Notes on a minibinder against an Aha1-like domain

The binder covered a patch of loops and short helical stretches, where a few nonpolar and aromatic side chains lay among many charged ones, mostly acidic. This surface belonged to the Activator of Hsp90 ATPase homologue 1/2-like C-terminal domain-containing protein from Intrasporangiaceae. All structures and binding outcomes here were computed, and none was measured.

Target sequence: MTTQHVYEIDIRAEVGEVWDALTDPASTRQYFHATHWTSPPVAGEPFQTHLPDGRVAVEGLVEEVDPPHRLVHTWHPLYDDELAAEPPSRVAWTLAPVGDGLTRLRLVHDRLDASPLTAENVREGWVSILDSLKSLLETGSALPSGTSTR

Starting binder, 93 residues: MFEGEYEKRLKKAKEKIAKAQRKGWKVKDPEKLLAELKRKWEEFEKKEEAVKARYEKMSEEEQREAIQRLRDDIGIIMFDFSVALFKAPPVGR

Co-folded model of the target and the binder:
């Protein structure tokens, strides 16, 4: 059995708006679990997320960028030595309009069979990130980092 | 500047500890995790007071930057708490 996490939410925003929030580093600073992407994703190039104090939280490689529908990148947490010792995994974002101003966001985090600590560590973090992203796009305000009022 | 924020974040931290314990994680020394959160928050409060002391003399841009740096510090505190909470997954010792 292949270990993976699958998340799906509907966001009251146009697909281009959701795409811009995923790919604009300034936007990611507002919802990405107190970290941010340091640059827009470019297929074939590396990326990092940083904490505001400059520590590198995650590194990876951007595999696909198909605006405004699909972003695929690897995921190698560096913020914990045991996580950093595991091989990178993969995150795929897929966006599709589903009518009446709604966009469906699907996130698949896979290639986790050799990275069981990463698999467990990220499970709740993605929920928090997605809740904050939805709040940012629907209300103009992301929820406080790591906090959901639901 | 951030009235009630410690109490809100402390409540959430305790909820995260309880949730981890219900999932069967062996949360090593939850009182130490909360004490470290409190210690970090006391350091934050000193920075917040220093900003408050000079805030009215700052330009609008300086004020926005100072508030953002304080928000960043809160984010860092909570990020590090979350890492410490889930650092030891369910393989017991």
């Amino acid at each position: 059995m292949t270990t993976q996490h699958v998340y799906e939410i509907d966001i009251r925003a146009e697909v281009g708006e959701v795409w811009d929030a995923l790919t604009d580093p300034a936007s990611t600073r507002q919802y990405f679990h107190a970290t941010h992407w340091t640059s827009p994703p470019v297929a074939g190039e590396p990326f990092q997320t940083h904490l505001p104090d400059g520590r590198v939280a995650v590194e990876g490689l951007v595999e696909e960028v198909d605006p405004p529908h699909r972003l695929v990148h690897t995921w190698h947490p560096l913020y914990d030595d045991e996580l950093a010792a595991e091989p990178p995994s993969r995150v795929a974002w897929t966006l599709a309009p589903v009518g009446d101003g709604l966009t469906r966001l699907r996130l698949v985090h896979d290639r986790l069979d050799a990275s069981p600590l990463t698999a467990e560590n990220v499970r709740e973090g993605w929920v928090s990130i997605l809740d904050s992203l939805k709040s940012l796009l629907e209300t103009g305000s992301a929820l406080p980092s790591g906090t959901s009022t639901r | 500047m951030f009235e009630g924020e410690y109490e809100k974040r402390l409540k959430k931290a305790k909820e995260k500890i309880a949730k981890a314990q219900r999932k069967g994680w062996k949360v090593k020394d939850p009182e130490k995790l909360l004490a470290e959160l409190k210690r970090k928050w006391e350091e934050f409060e000193k920075k917040e007071e220093a900003v408050k002391a000079r805030y009215e003399k700052m330009s609008e841009e300086e004020q926005r930057e100072a508030i953002q740096r304080l928000r960043d510090d809160i984010g860092i505190i909570m990020f590090d708490f979350s890492v410490a909470l889930f650092k030891a997954p369910p393989v017991g010792r």

At the start, the binder's third helix made most of the contacts. Its I76, F79 and V83 lay against the target, while its D72, D80 and K87 formed salt bridges with target R29, R55 and D80, respectively. From the first helix, K19 and K23 paired with target E124. Each mutant was made from the current lead and compared with it.

The first mutant was P90R, at a third-helix proline with no lasting target contact. Predicted affinity for the target improved. The binder settled into a new position, with R90 lying against target E82 and forming salt bridges to it and to target D80. A long cationic side chain probably suited this acidic edge, and the mutant became the current lead.

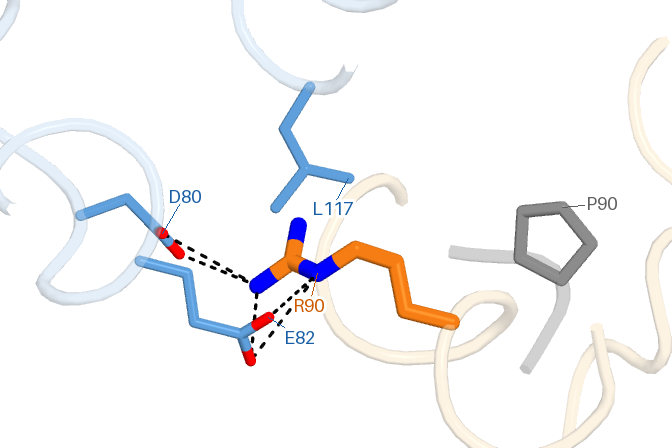
P90R near target D80, E82 and L117, with the old binder laid onto the new pose, the old side chain gray, the new one orange and target residues blue. Here and below, any dashes link polar atoms that lie close in one sampled model; the description keeps to bonds found in a majority of the models.

W25K and K40H came together. Loop residue W25 had rested on target E120, and K40, in the second helix, had been clear of the target. As I read the prediction, the pair was a non-event for binding, and it was not kept. In a shifted pose, K25 kept the E120 contact and added a salt bridge, while H40 touched nothing. Perhaps the new charge pair only replaced what the large ring had offered.

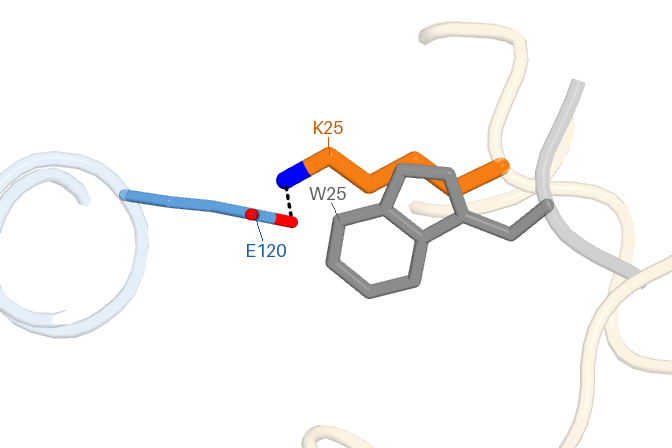
W25K beside target E120.

The next mutant combined I76L with R90P. I76 had sat against target P52 and D53, and R90 had bridged to target D80 and E82. This variant was predicted to bind far less avidly than the current lead. The binder moved, L76 also reached target L51, and binder F79 met target H33, but P90 made no contact. Losing the arginine's bridges plausibly hurt, though this mutant could not separate the two changes.

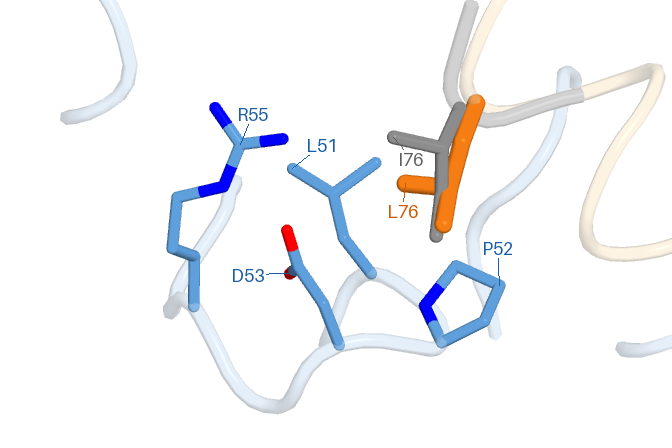
I76L with target L51, P52, D53 and R55.

K19E and F79L altered a lysine paired with target E124 and a phenylalanine resting on target L51 and Y79. Their computed effect was to reduce binding greatly. The complex could not be placed reliably, so no new contacts could be read. An acid facing E124 and the loss of the aromatic ring were both possible causes.

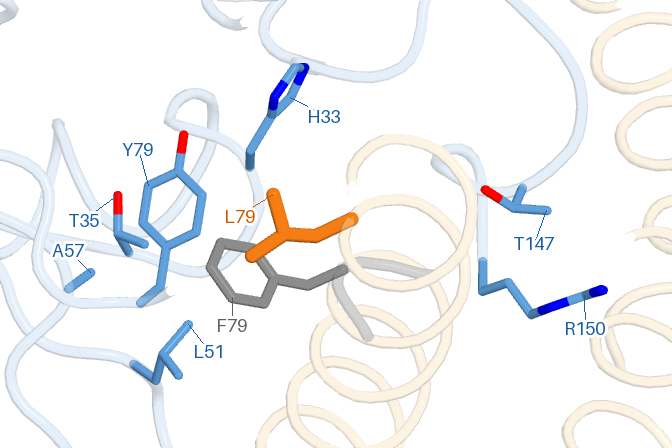
F79L with target residues including H33, T35, L51 and Y79.

I76L was then tried alone, at the isoleucine against target P52 and D53. Predicted affinity fell. The pose shifted, L76 added target L51 to those contacts, and binder K12 hydrogen-bonded to target S148. Extra contacts did not mean a better fit, and I suspected that the shape of isoleucine matched this loop more closely. The drop was smaller than with R90P included, which supported a role for R90.

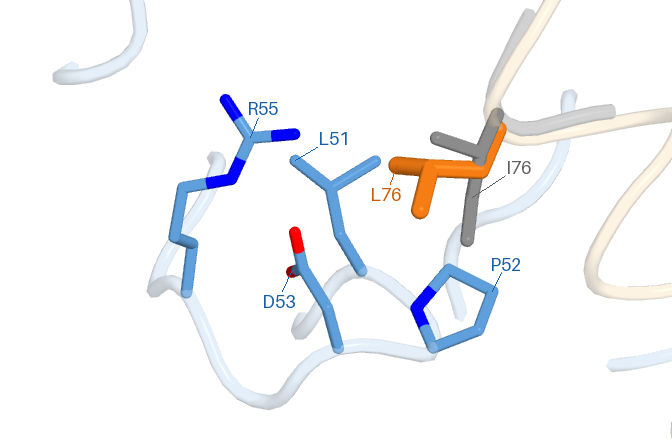
I76L beside target L51, P52, D53 and R55.

E48R and P89V changed residues in the second and third helices, neither in regular contact with the target. As I saw it, the pair was a predicted gain for binding. Neither new side chain engaged the target, but the binder moved, its R93 formed a salt bridge with target E120, and its K87 lost the bridge to target D80. Removing a proline may have steadied the helix end, and added positive charge may have suited the acidic surface, but neither was tested alone. Both changes entered the current lead.

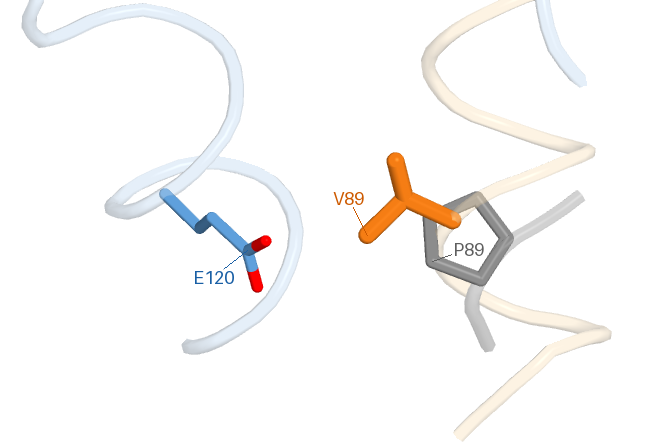
P89V with target E120.

W25Y and I76A replaced a tryptophan that now only grazed target E120 and the isoleucine on target P52 and D53. The variant was expected to bind much less avidly than the current lead. Y25 still grazed E120, whereas A76 lost its hold on P52 and D53 and only brushed target A34 and R55. The missing bulk at 76 seemed the likelier cause.

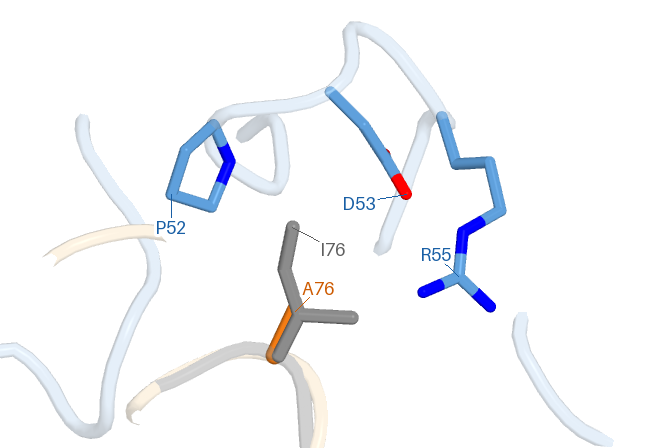
I76A with target P52, D53 and R55.

F79V and D80W came next. Binder F79 had lain against target T35, L51 and Y79, and binder D80 had paired with target R55. What the pair did to modelled binding was weaken it sharply. V79 just reached target H33, and W80 found no partner. In the altered pose, binder V83 and K87 engaged target D80, but R90 lost its bridge there and its packing against target E82. Giving up both the ring contacts and the R55 bridge probably outweighed those gains.

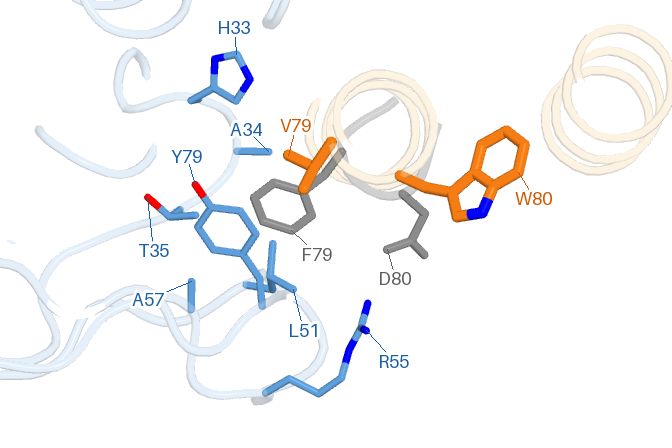
F79V and D80W with target residues including H33, T35, L51, R55 and Y79.

F86V changed a third-helix residue nestled among target L83, L117, E120 and N121. Computed affinity was reduced. The binder shifted, and V86 made only glancing contact with N121. Valine was apparently too short to span the surface that the ring had covered.

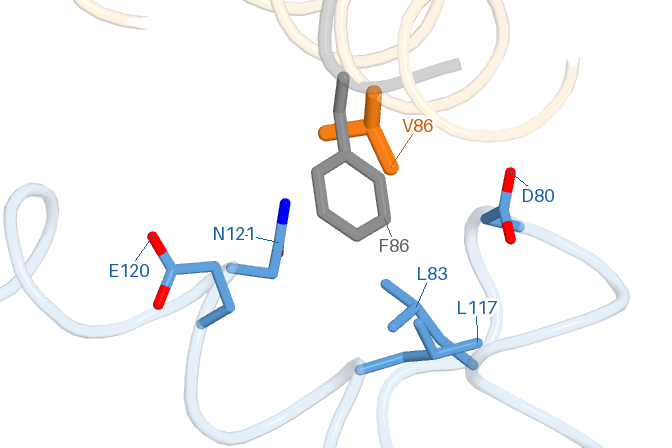
F86V with target D80, L83, L117, E120 and N121.

K8R and R9F altered first-helix residues with no persistent target contact. To my eye, the prediction showed neither gain nor loss, and the pair was set aside. The new side chains also stayed off the target, which probably explained the indifference.

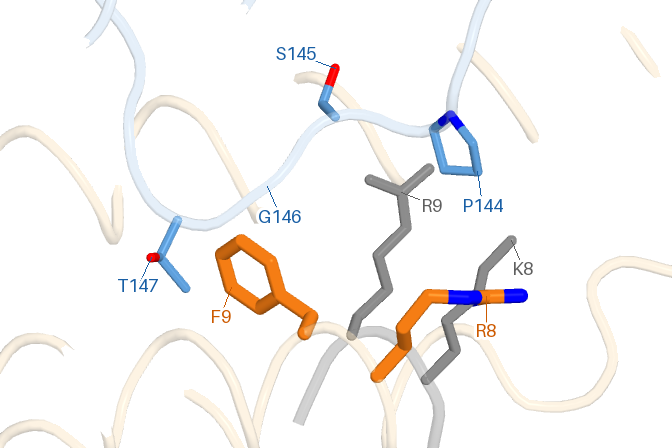
K8R and R9F with target P144, S145, G146 and T147.

D80R and F86M changed the binder's partner for target R55 and its ring among target L83, L117, E120 and N121. This variant was predicted to bind far more weakly than the current lead. The pose moved, and R80 sat near R55, positive against positive. M86 touched target D80, L83 and N121 but missed L117 and E120. Repulsion and poorer coverage could both have contributed.

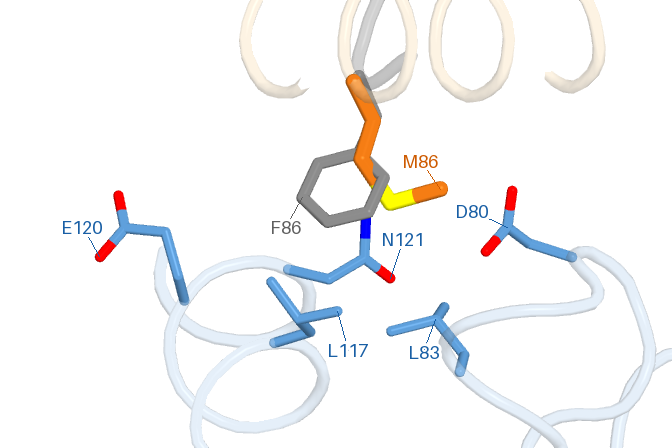
F86M with target D80, L83, L117, E120 and N121.

R71K changed a third-helix residue that did not engage the target. It did essentially nothing to predicted binding and was not carried forward. The lysine kept the charge and likewise made no contact, so there was probably little to gain or lose.

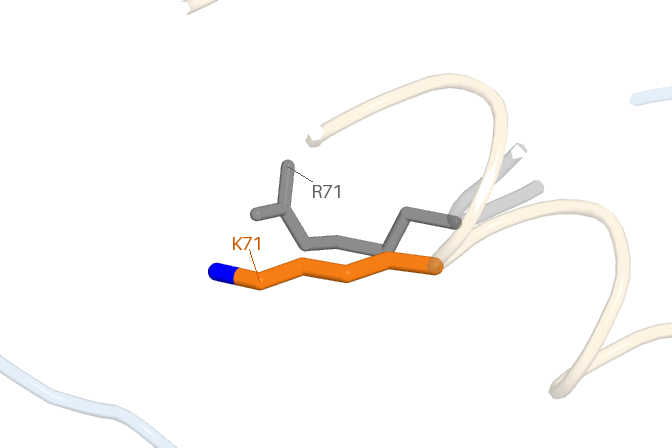
R71K, with no target residue close enough to be drawn.

K12R and E15S were at first-helix positions with no stable hold on the target. Predicted affinity was about unchanged, and the current lead stayed. R12 skimmed target S128 and S15 touched nothing, presumably too little to matter.

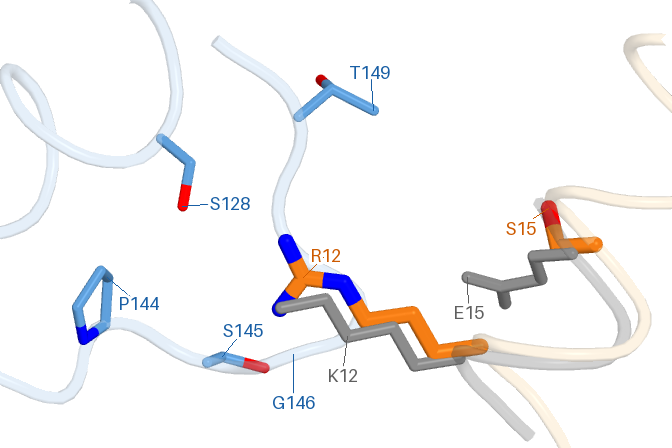
K12R and E15S with target S128, P144, S145, G146 and T149.

F79Q and K87R replaced the ring on target T35, L51 and Y79 and a lysine in faint contact with target D80. I read the result as a large loss for predicted binding. No trustworthy placement of the binder emerged. I suspected the polar glutamine more than the conservative arginine, although neither change was isolated.

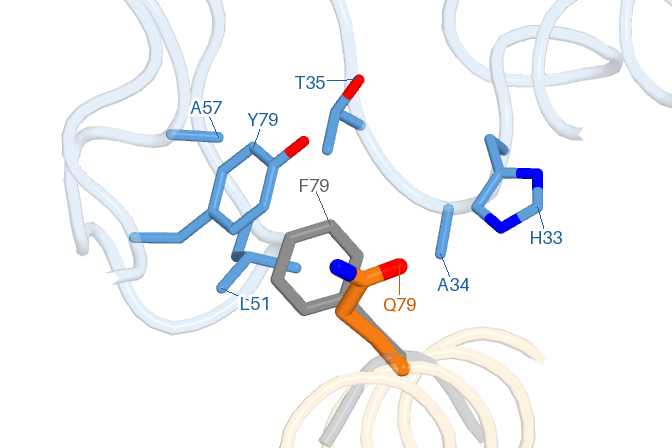
F79Q, with the variant laid onto the earlier design's pose, near target H33, A34, T35, L51, A57 and Y79.

V83D and F86I changed the valine against target Y79 and the ring among target L83, L117, E120 and N121. The variant was expected to bind much less tightly than the current lead. D83 brought a negative charge close to target D80, and I86 scarcely reached N121. Binder K87 regained its bridge to target D80, but this seemed unable to offset the repulsion and lost packing.

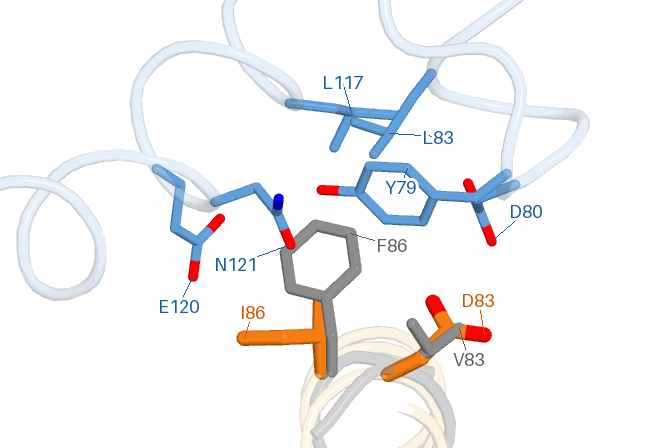
F86I and V83D with target Y79, D80, L83, L117, E120 and N121.

I76H put an imidazole in place of the isoleucine on target P52 and D53. Its effect on computed binding was a steep reduction. H76 contacted target L51, P52 and D53 and hydrogen-bonded to the D53 backbone, but the binder shifted, and its F86 and R93 both lost target E120. As with leucine, a different shape here appeared to reseat the binder unfavorably.

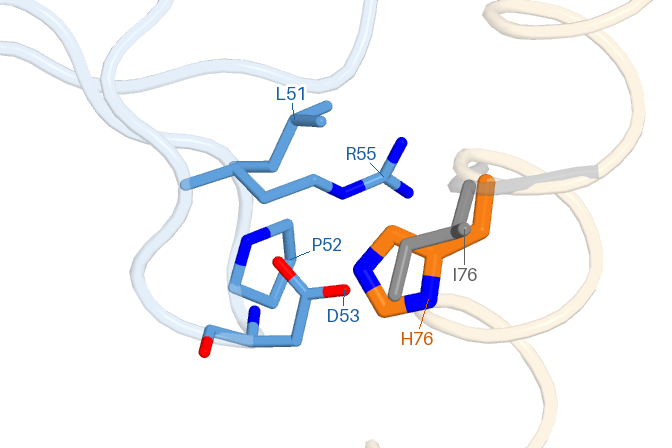
I76H with target L51, P52, D53 and R55.

F79Y added a hydroxyl to the binder ring lying against target T35, L51 and Y79. Predicted affinity went down. The tyrosine touched the same residues, so the contacts did not explain the loss. The hydroxyl may have been costly to bury without a partner.

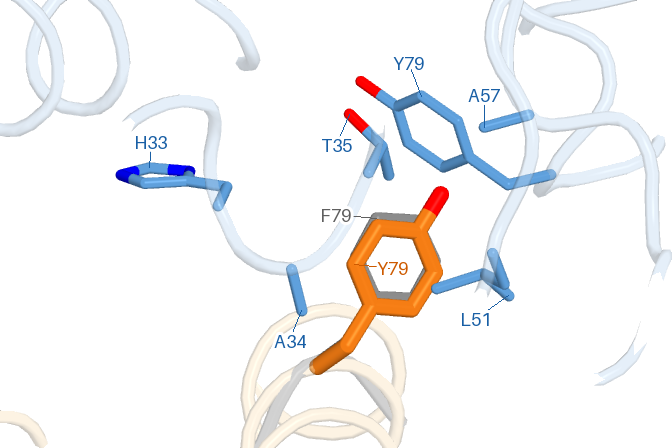
F79Y with target H33, A34, T35, L51, A57 and Y79.

The best design overall carried E48R, P89V and P90R. It was predicted to bind better than the start, with a confidently modelled interface.

Final binder: MFEGEYEKRLKKAKEKIAKAQRKGWKVKDPEKLLAELKRKWEEFEKKREAVKARYEKMSEEEQREAIQRLRDDIGIIMFDFSVALFKAVRVGR

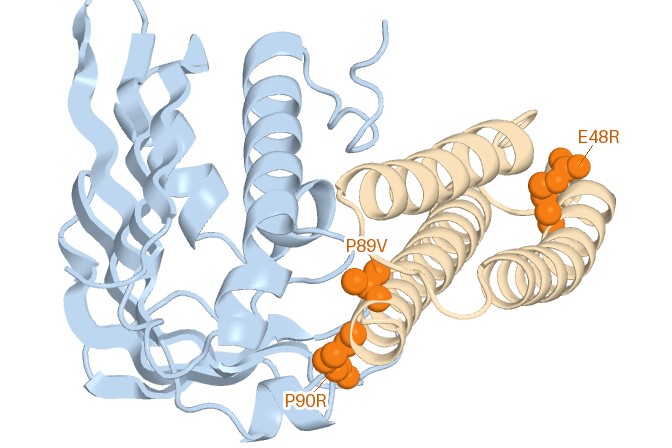
The final complex, with the target pale blue, the binder pale orange and the side chains that differ from the start as orange spheres.

The predictions favored a nonpolar stripe along the binder's third helix: isoleucine at 76 against target P52 and D53, phenylalanine at 79 against target T35, L51 and Y79, valine at 83 against target Y79, and phenylalanine at 86 against target L83, L117, E120 and N121. Single changes supported the choices at 76, 79 and 86, where even leucine for isoleucine or tyrosine for phenylalanine fared worse.

Around that stripe, the predictions favored complementary charges, most clearly arginine at 90 facing target D80 and E82. The best design also paired binder R93 with target E120, K19 and K23 with target E124, and D72 and D80 with target R29 and R55, though these pairs were not tested singly. The things to avoid were smaller, reshaped or polar side chains in the stripe and, on evidence from double mutants, like charges facing target R55, D80 or E124.